# Nanobody design against a DprA winged helix domain

The starting design was a 120-residue nanobody set against a DprA winged helix domain-containing protein from Oceanospirillales; the target sequence may be just one domain of that protein.

Target sequence: MPHPILELLSEERAMSGPELLVHFPRIQRPAIERDLEQLIALGRVIHCREQTQGVTISTFRLPEGSRRQRSIFDLC

Starting nanobody: EVQLVESGGGLVQAGGSLRLSCAASGFTISTYSGYWYRQAPGKEREWVAAITSDGVTNYADSVKGRFTISRDNSKNTVYLQMNSLKPEDTAVYYCNVIRLSLWGPDEDYWGQGTQVTVSS

Predicted complex (target, then binder):
Amino acid sequence: MPHPILELLSEERAMSGPELLVHFPRIQRPAIERDLEQLIALGRVIHCREQTQGVTISTFRLPEGSRRQRSIFDLC
Amino acid sequence: EVQLVESGGGLVQAGGSLRLSCAASGFTISTYSGYWYRQAPGKEREWVAAITSDGVTNYADSVKGRFTISRDNSKNTVYLQMNSLKPEDTAVYYCNVIRLSLWGPDEDYWGQGTQVTVSS
């Protein structure tokens, strides 16, 4: 079974942390954060760090096809 | 004062080994993921290796089987063991530690970099 985080994310549109968390009960949120950390490290989720006016904003999306290991933080 | 300091870089012959260290001070890395990146002259920075706070690891294809990322939370340090070095590994290596904050900005720290030069 795919991880629920992977079912929510898309290749095209990055999702913010708060947007992702509203899909899960409050009691599950620490586990979701831990699982997201692992999925990012494994290259299954792209962690987009975008700077706007000196603030780094994080969003999350699926890697495009065969590109999952090219840059796990910097492709966005 | 928060600081990440890389050490262990240097000049080494092809086929040789180096061990990089990334020591944190002013904060505790136990809840952070650790990452190594490298940047060669005239090229974009590239990801090399990752380790989660609980020890799950991953590697770029170009270094799999040769490099090993590790961490020692009691020493507040992330390591990169580099074996079977090639001239193509020549770069400045950067340590990055990050803790996700899904309700706000991530806590994201970078070291100054350490030069690795592999001679043929």

All structures and effects described here came from computation, and none was tested by experiment. Residues are numbered sequentially along each chain, without an antibody numbering scheme.

The binder's CDR2, with Ser33 of CDR1, lay along a target helix carrying Glu37, Gln38, Ala41 and Leu42. In CDR3, Leu100, Leu102 and Trp103 covered a largely hydrophobic target patch including Pro18, Leu21, Leu36 and Phe60, while Ile98, Asp106 and Asp108 met the target's strands around His47, Arg49 and Ser58. Framework Tyr37 rested on Phe73 in the target's tail.

Each trial edited the parent, meaning the best binder so far, and was compared with it.

## The helix face and the strands

Trial 1 changed tyrosine 32 to leucine, asparagine 58 to glutamine and leucine 102 to glycine. Tyr32 had grazed target Glu37, Asn58 had hydrogen-bonded to the backbone of target Ala41 and Leu42, and Leu102 had filled the hydrophobic patch. The variant ranked far lower, and no reliable pose emerged. Stripping away the Leu102 side chain was a plausible cause, though the edits were not separated.

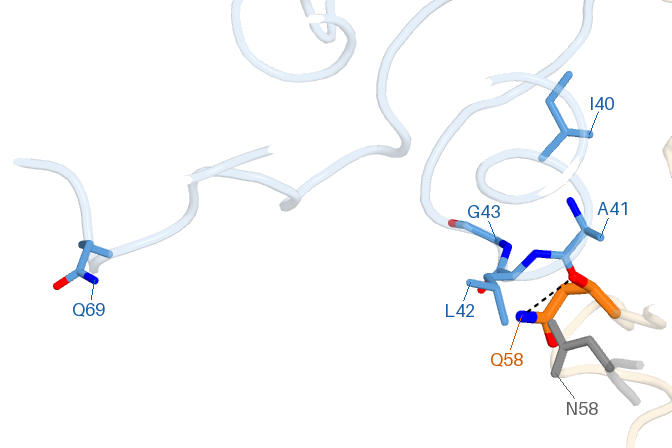
Asparagine 58 to glutamine near target Ala41 and Leu42, with the old side chain in gray, the new one in orange and target residues in blue. The close-ups each come from a single predicted structure, whose polar contacts are dashed; the text goes by what most predictions agree on, which may be fewer bonds.

Trial 2 changed aspartate 106 to methionine, replacing a residue hydrogen-bonded to target His47 and Ser58. This was predicted to strengthen binding, and the variant became the parent. Met106 packed against target His47, Arg49 and Thr56 and made a backbone-to-backbone hydrogen bond with Thr56. A long, flexible, nonpolar side chain probably suited the strand surface better than a short charged one that is costly to remove from water.

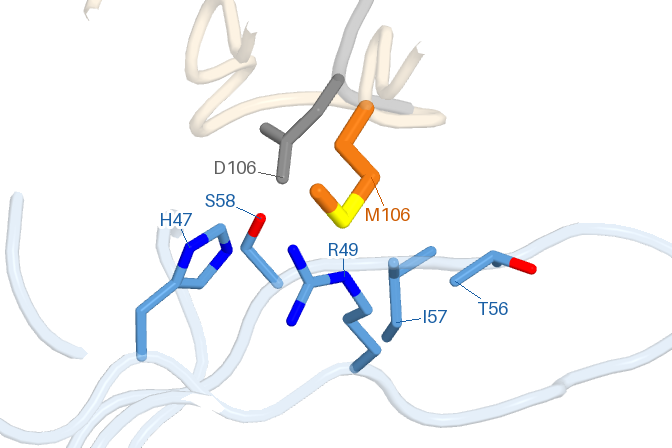
Aspartate 106 to methionine beside target His47, Arg49, Thr56 and Ser58.

Trial 3 combined threonine 52 to tyrosine, asparagine 96 to tryptophan and aspartate 108 to glutamine. Thr52 had rested on target Glu37 and Gln38; Asn96 had brushed target Arg49, with which Asp108 formed a salt bridge. By the model, the result was far less likely to bind. It could not be placed with confidence, perhaps because of the added bulk or the missing charge.

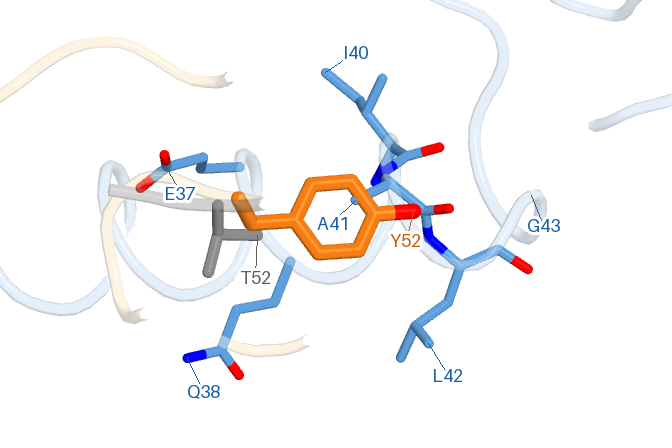
Threonine 52 to tyrosine near target Glu37, Gln38 and Ala41, with the variant overlaid on the parent's pose.

In trial 4 the edit was valine 56 to phenylalanine, at a position touching target Gln38. The ranking hardly moved, so the parent stayed. The ring reached target Ala41 and Leu42 as well, but binder Asp54 lost its hydrogen bond to Gln38, which may have offset the extra packing.

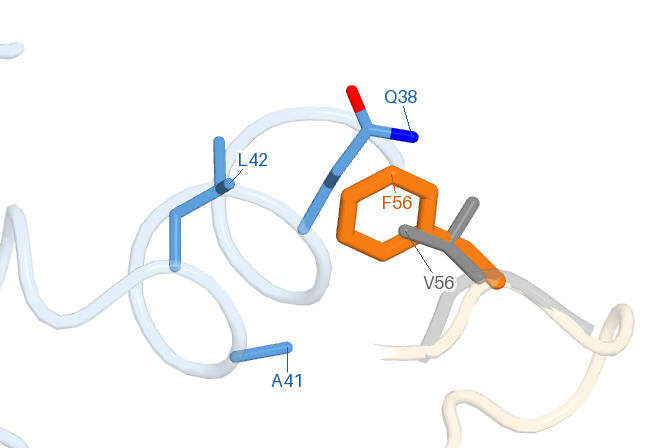
Valine 56 to phenylalanine with target Gln38, Ala41 and Leu42.

Trial 5 changed tyrosine 32 to arginine, serine 33 to histidine and proline 105 to tyrosine. Tyr32 had skimmed target Glu37, Ser33 had hydrogen-bonded to it, and Pro105 had lain on target Val55. The edits were predicted to weaken binding greatly, and the pose was uncertain. Histidine may have been too large for the space beside Glu37, but any of the three could have been responsible.

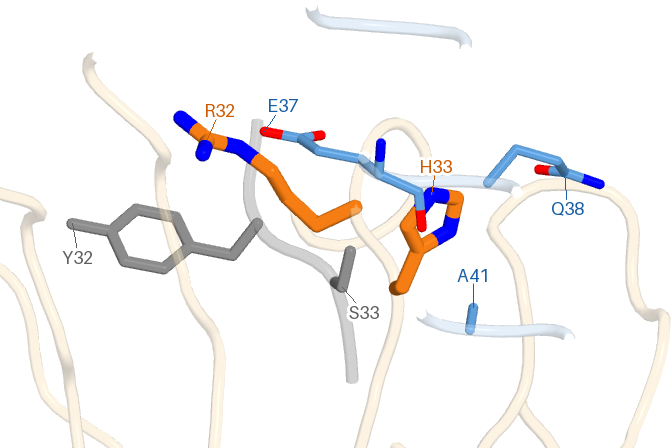
Serine 33 to histidine and tyrosine 32 to arginine near target Glu37, Gln38 and Ala41.

## Around target Glu37 and the tail

Trial 6 paired serine 53 to proline with serine 101 to glutamate. Ser53 had hydrogen-bonded to target Glu37 through both backbone and side chain, whereas Ser101 had no lasting contact. Predicted binding was about unchanged, and neither edit was kept. Pro53 simply packed on Glu37, and Glu101 grazed target Ser58. Proline cannot donate hydrogen bonds, so those of Ser53 seemed replaceable.

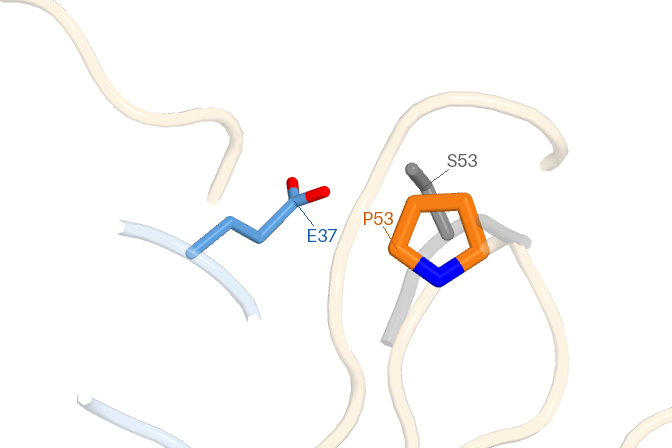
Serine 53 to proline beside target Glu37.

Trial 7 changed serine 53 to tyrosine, aspartate 54 to asparagine and threonine 57 to histidine. Ser53 had bonded to target Glu37. Asp54, though close to that like charge, had a salt bridge to target Arg34 and a hydrogen bond to Gln38, while Thr57 had brushed target Leu42. This design ranked far below the parent and had no dependable pose. Crowding at the helix or loss of the salt bridge might have been the reason.

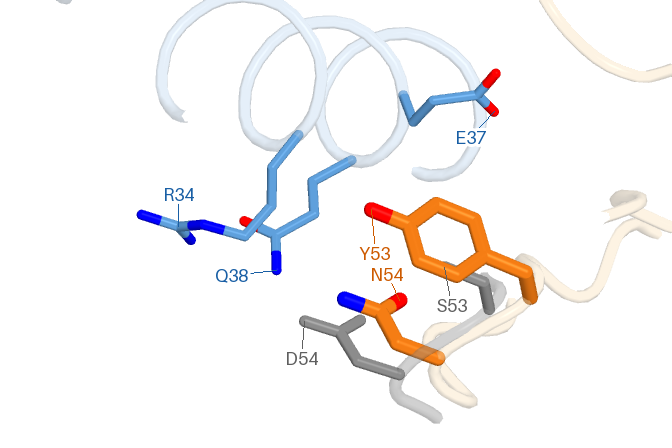
Serine 53 to tyrosine and aspartate 54 to asparagine near target Arg34, Glu37 and Gln38.

Trial 8 brought together valine 56 to phenylalanine, isoleucine 98 to arginine and serine 101 to alanine. Val56 had touched target Gln38, Ile98 had touched target His47, and Ser101 had no regular partner. The model found this variant more likely to bind, and all three edits were carried forward. Phe56 again spread over the helix, and Ala101 grazed target Ser58. Arg98 packed on target Leu75 and hydrogen-bonded to the backbone of Phe73, as binder Tyr37 now did too. Since Phe56 alone had been neutral, a better hold on the tail was the likeliest explanation, although Arg98 was never tested by itself.

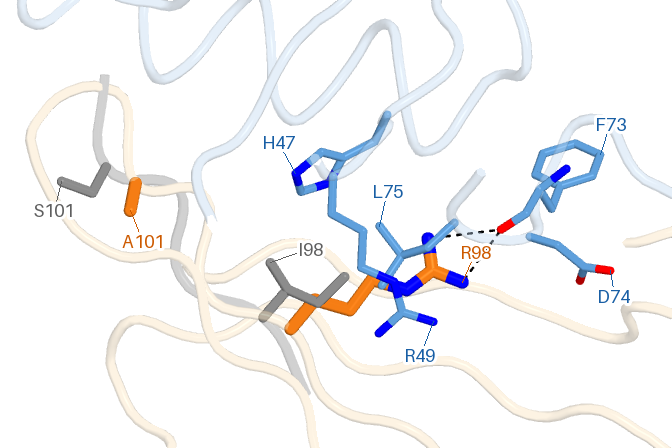
Isoleucine 98 to arginine and serine 101 to alanine, with target His47, Phe73 and Leu75.

Trial 9 changed tyrosine 35 to threonine, where the ring had only lightly touched target Ile40 and Ala41. The variant ranked lower. Thr35 made no persistent contact, and the binder lost the hydrogen bonds from Ser33 to target Glu37 and from Tyr37 and Arg98 to target Phe73. The tyrosine had probably braced its neighbours in place.

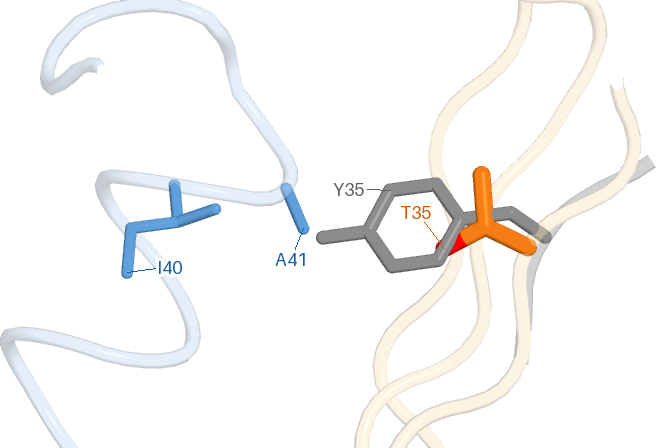
Tyrosine 35 to threonine near target Ile40 and Ala41.

Trial 10 combined tyrosine 35 to leucine, leucine 102 to aspartate and methionine 106 to threonine. Tyr35 had skimmed the helix, Leu102 had packed on target Gly17, Leu21, Glu33 and Phe60, and Met106 had covered the strands and target Leu75. Predicted binding weakened sharply. Leu35 touched target Phe73, but binder Tyr37 again lost its hydrogen bond there. Asp102 left the patch, and Thr106 kept only the backbone bond to target Thr56. Lost nonpolar packing probably mattered, and a carboxylate was a poor match for a greasy site bordered by Glu33.

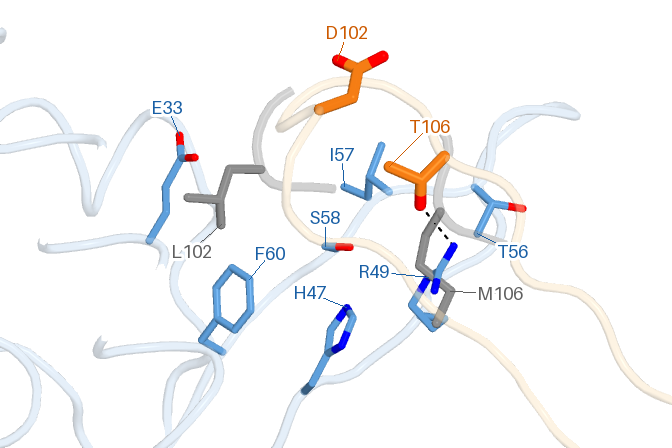
Methionine 106 to threonine and leucine 102 to aspartate, with target Glu33, His47, Thr56 and Phe60.

Trial 11 changed serine 53 to arginine and arginine 99 to asparagine. Ser53 had been hydrogen-bonded to target Glu37, and Arg99 had just reached target His47. The pair ranked higher and gave the next parent. Arg53 kept the backbone bond to Glu37 and formed salt bridges with both it and target Glu33. Asn99 stayed peripheral, while binder Leu100 gained a backbone hydrogen bond to target Ser58. A long cation matched the acidic helix face and probably helped, though the two edits were not tested apart.

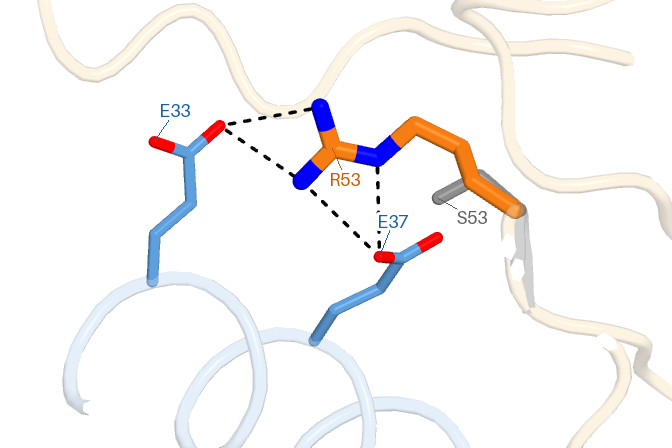
Serine 53 to arginine beside target Glu33 and Glu37.

## The rim and the hydrophobic patch

Trial 12 changed glycine 34 to alanine, at a position with no consistent target contact. The variant was about as likely to bind, by the model, and was not kept. Ala34 also stayed clear of the target, and a salt bridge from binder Asp54 to target Arg34 appeared without evident benefit.

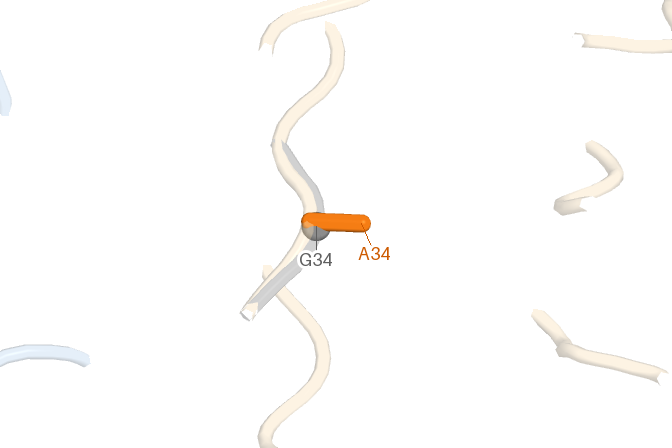
Glycine 34 to alanine, with no target residue near enough to draw.

Trial 13 repeated glycine 34 to alanine and added proline 105 to threonine. Only the proline had touched the target, at Val55. The design ranked level with the parent, which was retained. Ala34 again met nothing and Thr105 grazed target Thr56, suggesting that the Val55 contact was worth little.

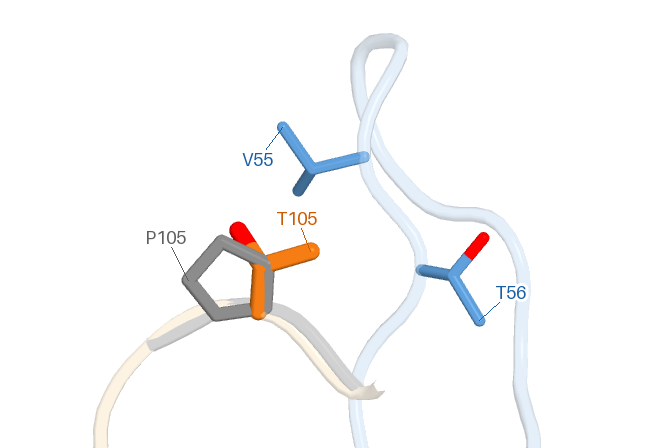
Proline 105 to threonine near target Val55 and Thr56.

Trial 14 changed leucine 102 to histidine and glycine 104 to glutamine. Leu102 had occupied the patch, and Gly104 had brushed target Thr56 and Ile57. The outcome was a large predicted weakening of binding. His102 kept the leucine's contacts and added target Leu36, Gln104 touched nothing steadily, and binder Arg53 lost its salt bridge to target Glu33. The contacts did not fully explain the drop; burying a polar ring or straining the loop at the former glycine may have contributed.

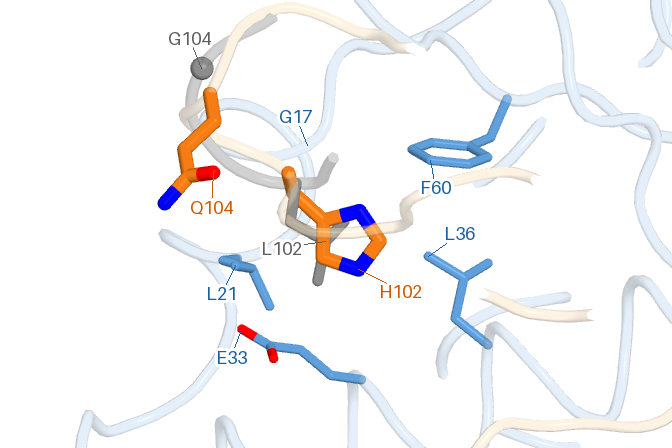
Leucine 102 to histidine and glycine 104 to glutamine, with target Leu21, Glu33, Leu36 and Phe60.

## CDR2 along the helix, and the CDR3 leucines

Trial 15 paired aspartate 54 to tyrosine with phenylalanine 56 to isoleucine. Asp54 had lightly touched target Arg34 and Gln38, and Phe56 had covered target Gln38, Ala41 and Leu42. The variant ranked much lower. Tyr54 packed on Arg34, Ile56 reached only Gln38, and binder Thr52, Arg53 and Arg98 each lost some packing. Valine had served as well as phenylalanine earlier, so the smaller residue 56 was not a sufficient explanation, and Tyr54 may have disturbed the loop.

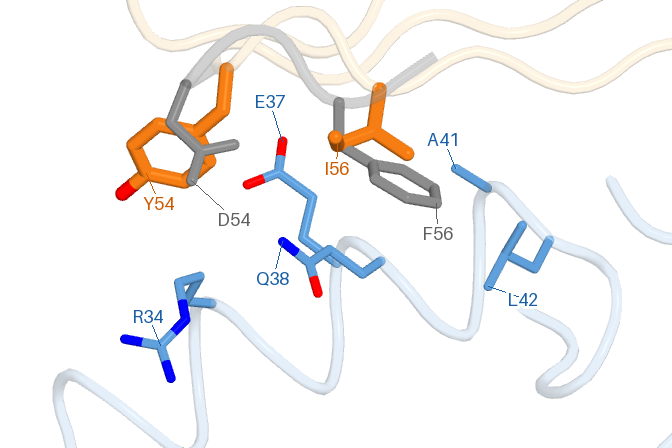
Phenylalanine 56 to isoleucine and aspartate 54 to tyrosine, with target Arg34, Gln38, Ala41 and Leu42.

Trial 16 made the single edit proline 105 to threonine, at the contact with target Val55. No real change in binding was predicted, and the parent stood. Thr105 skimmed target Val55 and Thr56, consistent with a tolerant rim position.

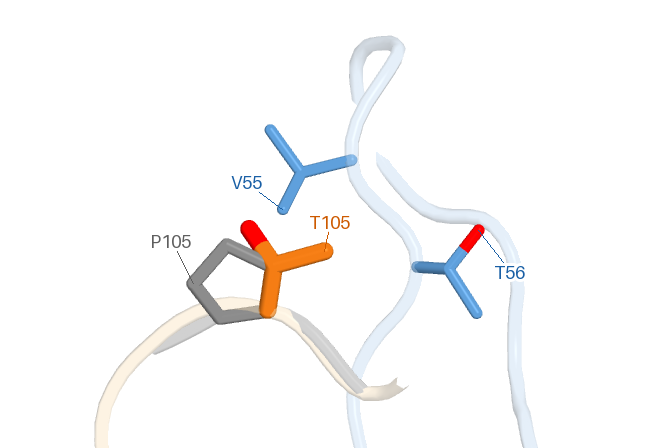
Proline 105 to threonine beside target Val55 and Thr56.

Trial 17 changed asparagine 58 to arginine. The asparagine had hydrogen-bonded to the backbone of target Ala41 and packed on Leu42. By the model, binding became far less likely. Arg58 touched both residues but made no such hydrogen bond, and binder Ala50 lost contact with Ala41. A short amide apparently fitted the end of the helix, where a longer side chain may have pushed CDR2 away.

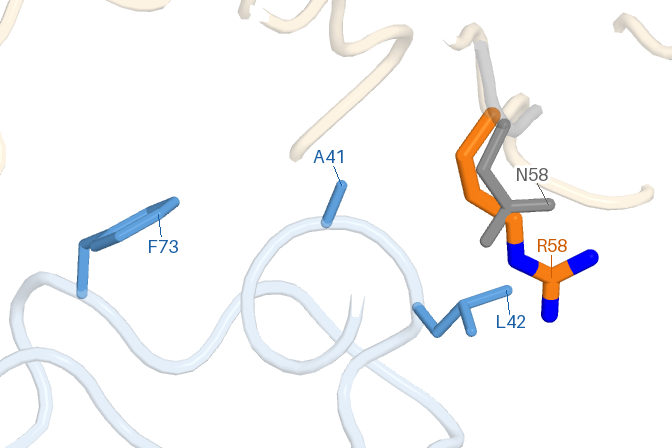
Asparagine 58 to arginine with target Ala41, Leu42 and Phe73.

Trial 18 combined serine 33 to tyrosine, phenylalanine 56 to leucine and leucine 100 to isoleucine. Ser33 had hydrogen-bonded to target Glu37, Phe56 had lain on the helix, and Leu100 had packed among target Glu33, Leu36, Glu37 and Phe60, with its backbone bonded to target Ser58. The ranking fell steeply, and the model found no convincing pose. As in trial 5, a ring at position 33 was suspect, though branching closer to the backbone at 100 could also have spoiled the fit.

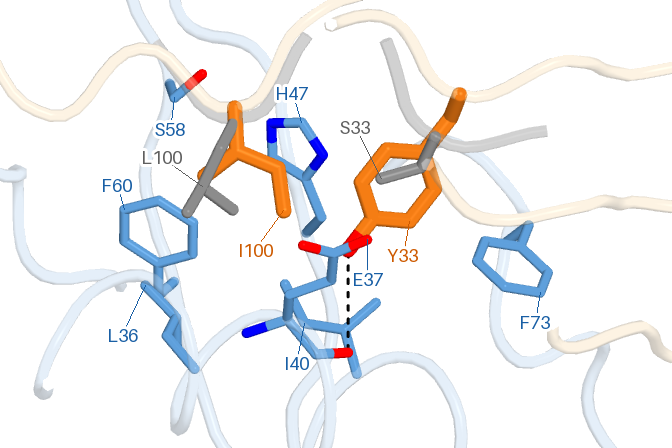
Leucine 100 to isoleucine and serine 33 to tyrosine, with target Leu36, Glu37, Ser58 and Phe60.

Trial 19 changed phenylalanine 56 to threonine and leucine 102 to glutamine, replacing side chains that had packed on the helix and the patch respectively. Together they were predicted to weaken binding greatly. The pose shifted: Thr56 only grazed target Gln38, Gln102 had no stable contact, and binder Tyr37 and Arg98 lost their hydrogen bonds to target Phe73. Making both positions polar probably loosened the whole interface.

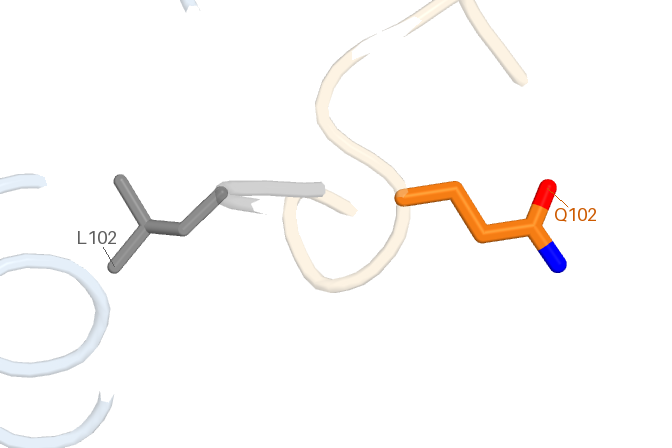
Leucine 102 to glutamine, with the parent overlaid on the new pose and no target residue near enough to draw.

## What the predictions favor

The best design was the one from trial 11, which ranked far higher than the start and had a confidently predicted interface. It carried serine 53 to arginine, valine 56 to phenylalanine, isoleucine 98 to arginine, arginine 99 to asparagine, serine 101 to alanine and aspartate 106 to methionine.

Final nanobody: EVQLVESGGGLVQAGGSLRLSCAASGFTISTYSGYWYRQAPGKEREWVAAITRDGFTNYADSVKGRFTISRDNSKNTVYLQMNSLKPEDTAVYYCNVRNLALWGPMEDYWGQGTQVTVSS

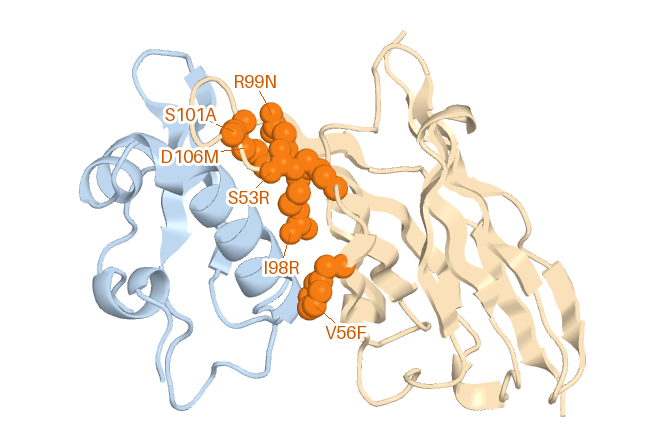
The final complex, with the target in pale blue, the binder in pale orange and side chains that differ from the start as orange spheres.

Along the target helix, the predictions favored a small hydrogen-bonding residue at binder position 33 and a long cation at 53, facing Glu33 and Glu37. They also favored valine or phenylalanine at 56 and asparagine at 58, against the backbone of target Ala41.

The hydrophobic patch was best served by binder Leu100 and Leu102, alongside Trp103, which was never varied. The target's strands favored methionine at binder position 106, with Asp108 paired to target Arg49. The tail was held by binder Arg98 and Tyr37, apparently supported by Tyr35, and by framework contacts from Trp47 to target Phe73 and Glu44 to target Arg70. Binder positions 34 and 105 tolerated alanine and threonine respectively.

The clearest edits to avoid were arginine at binder position 58 and threonine at 35, each predicted to weaken binding on its own. Glycine or polar residues at 102 and rings at 33, 52 or 54 appeared only in much lower-ranked designs, but always with other edits, so those warnings were less certain.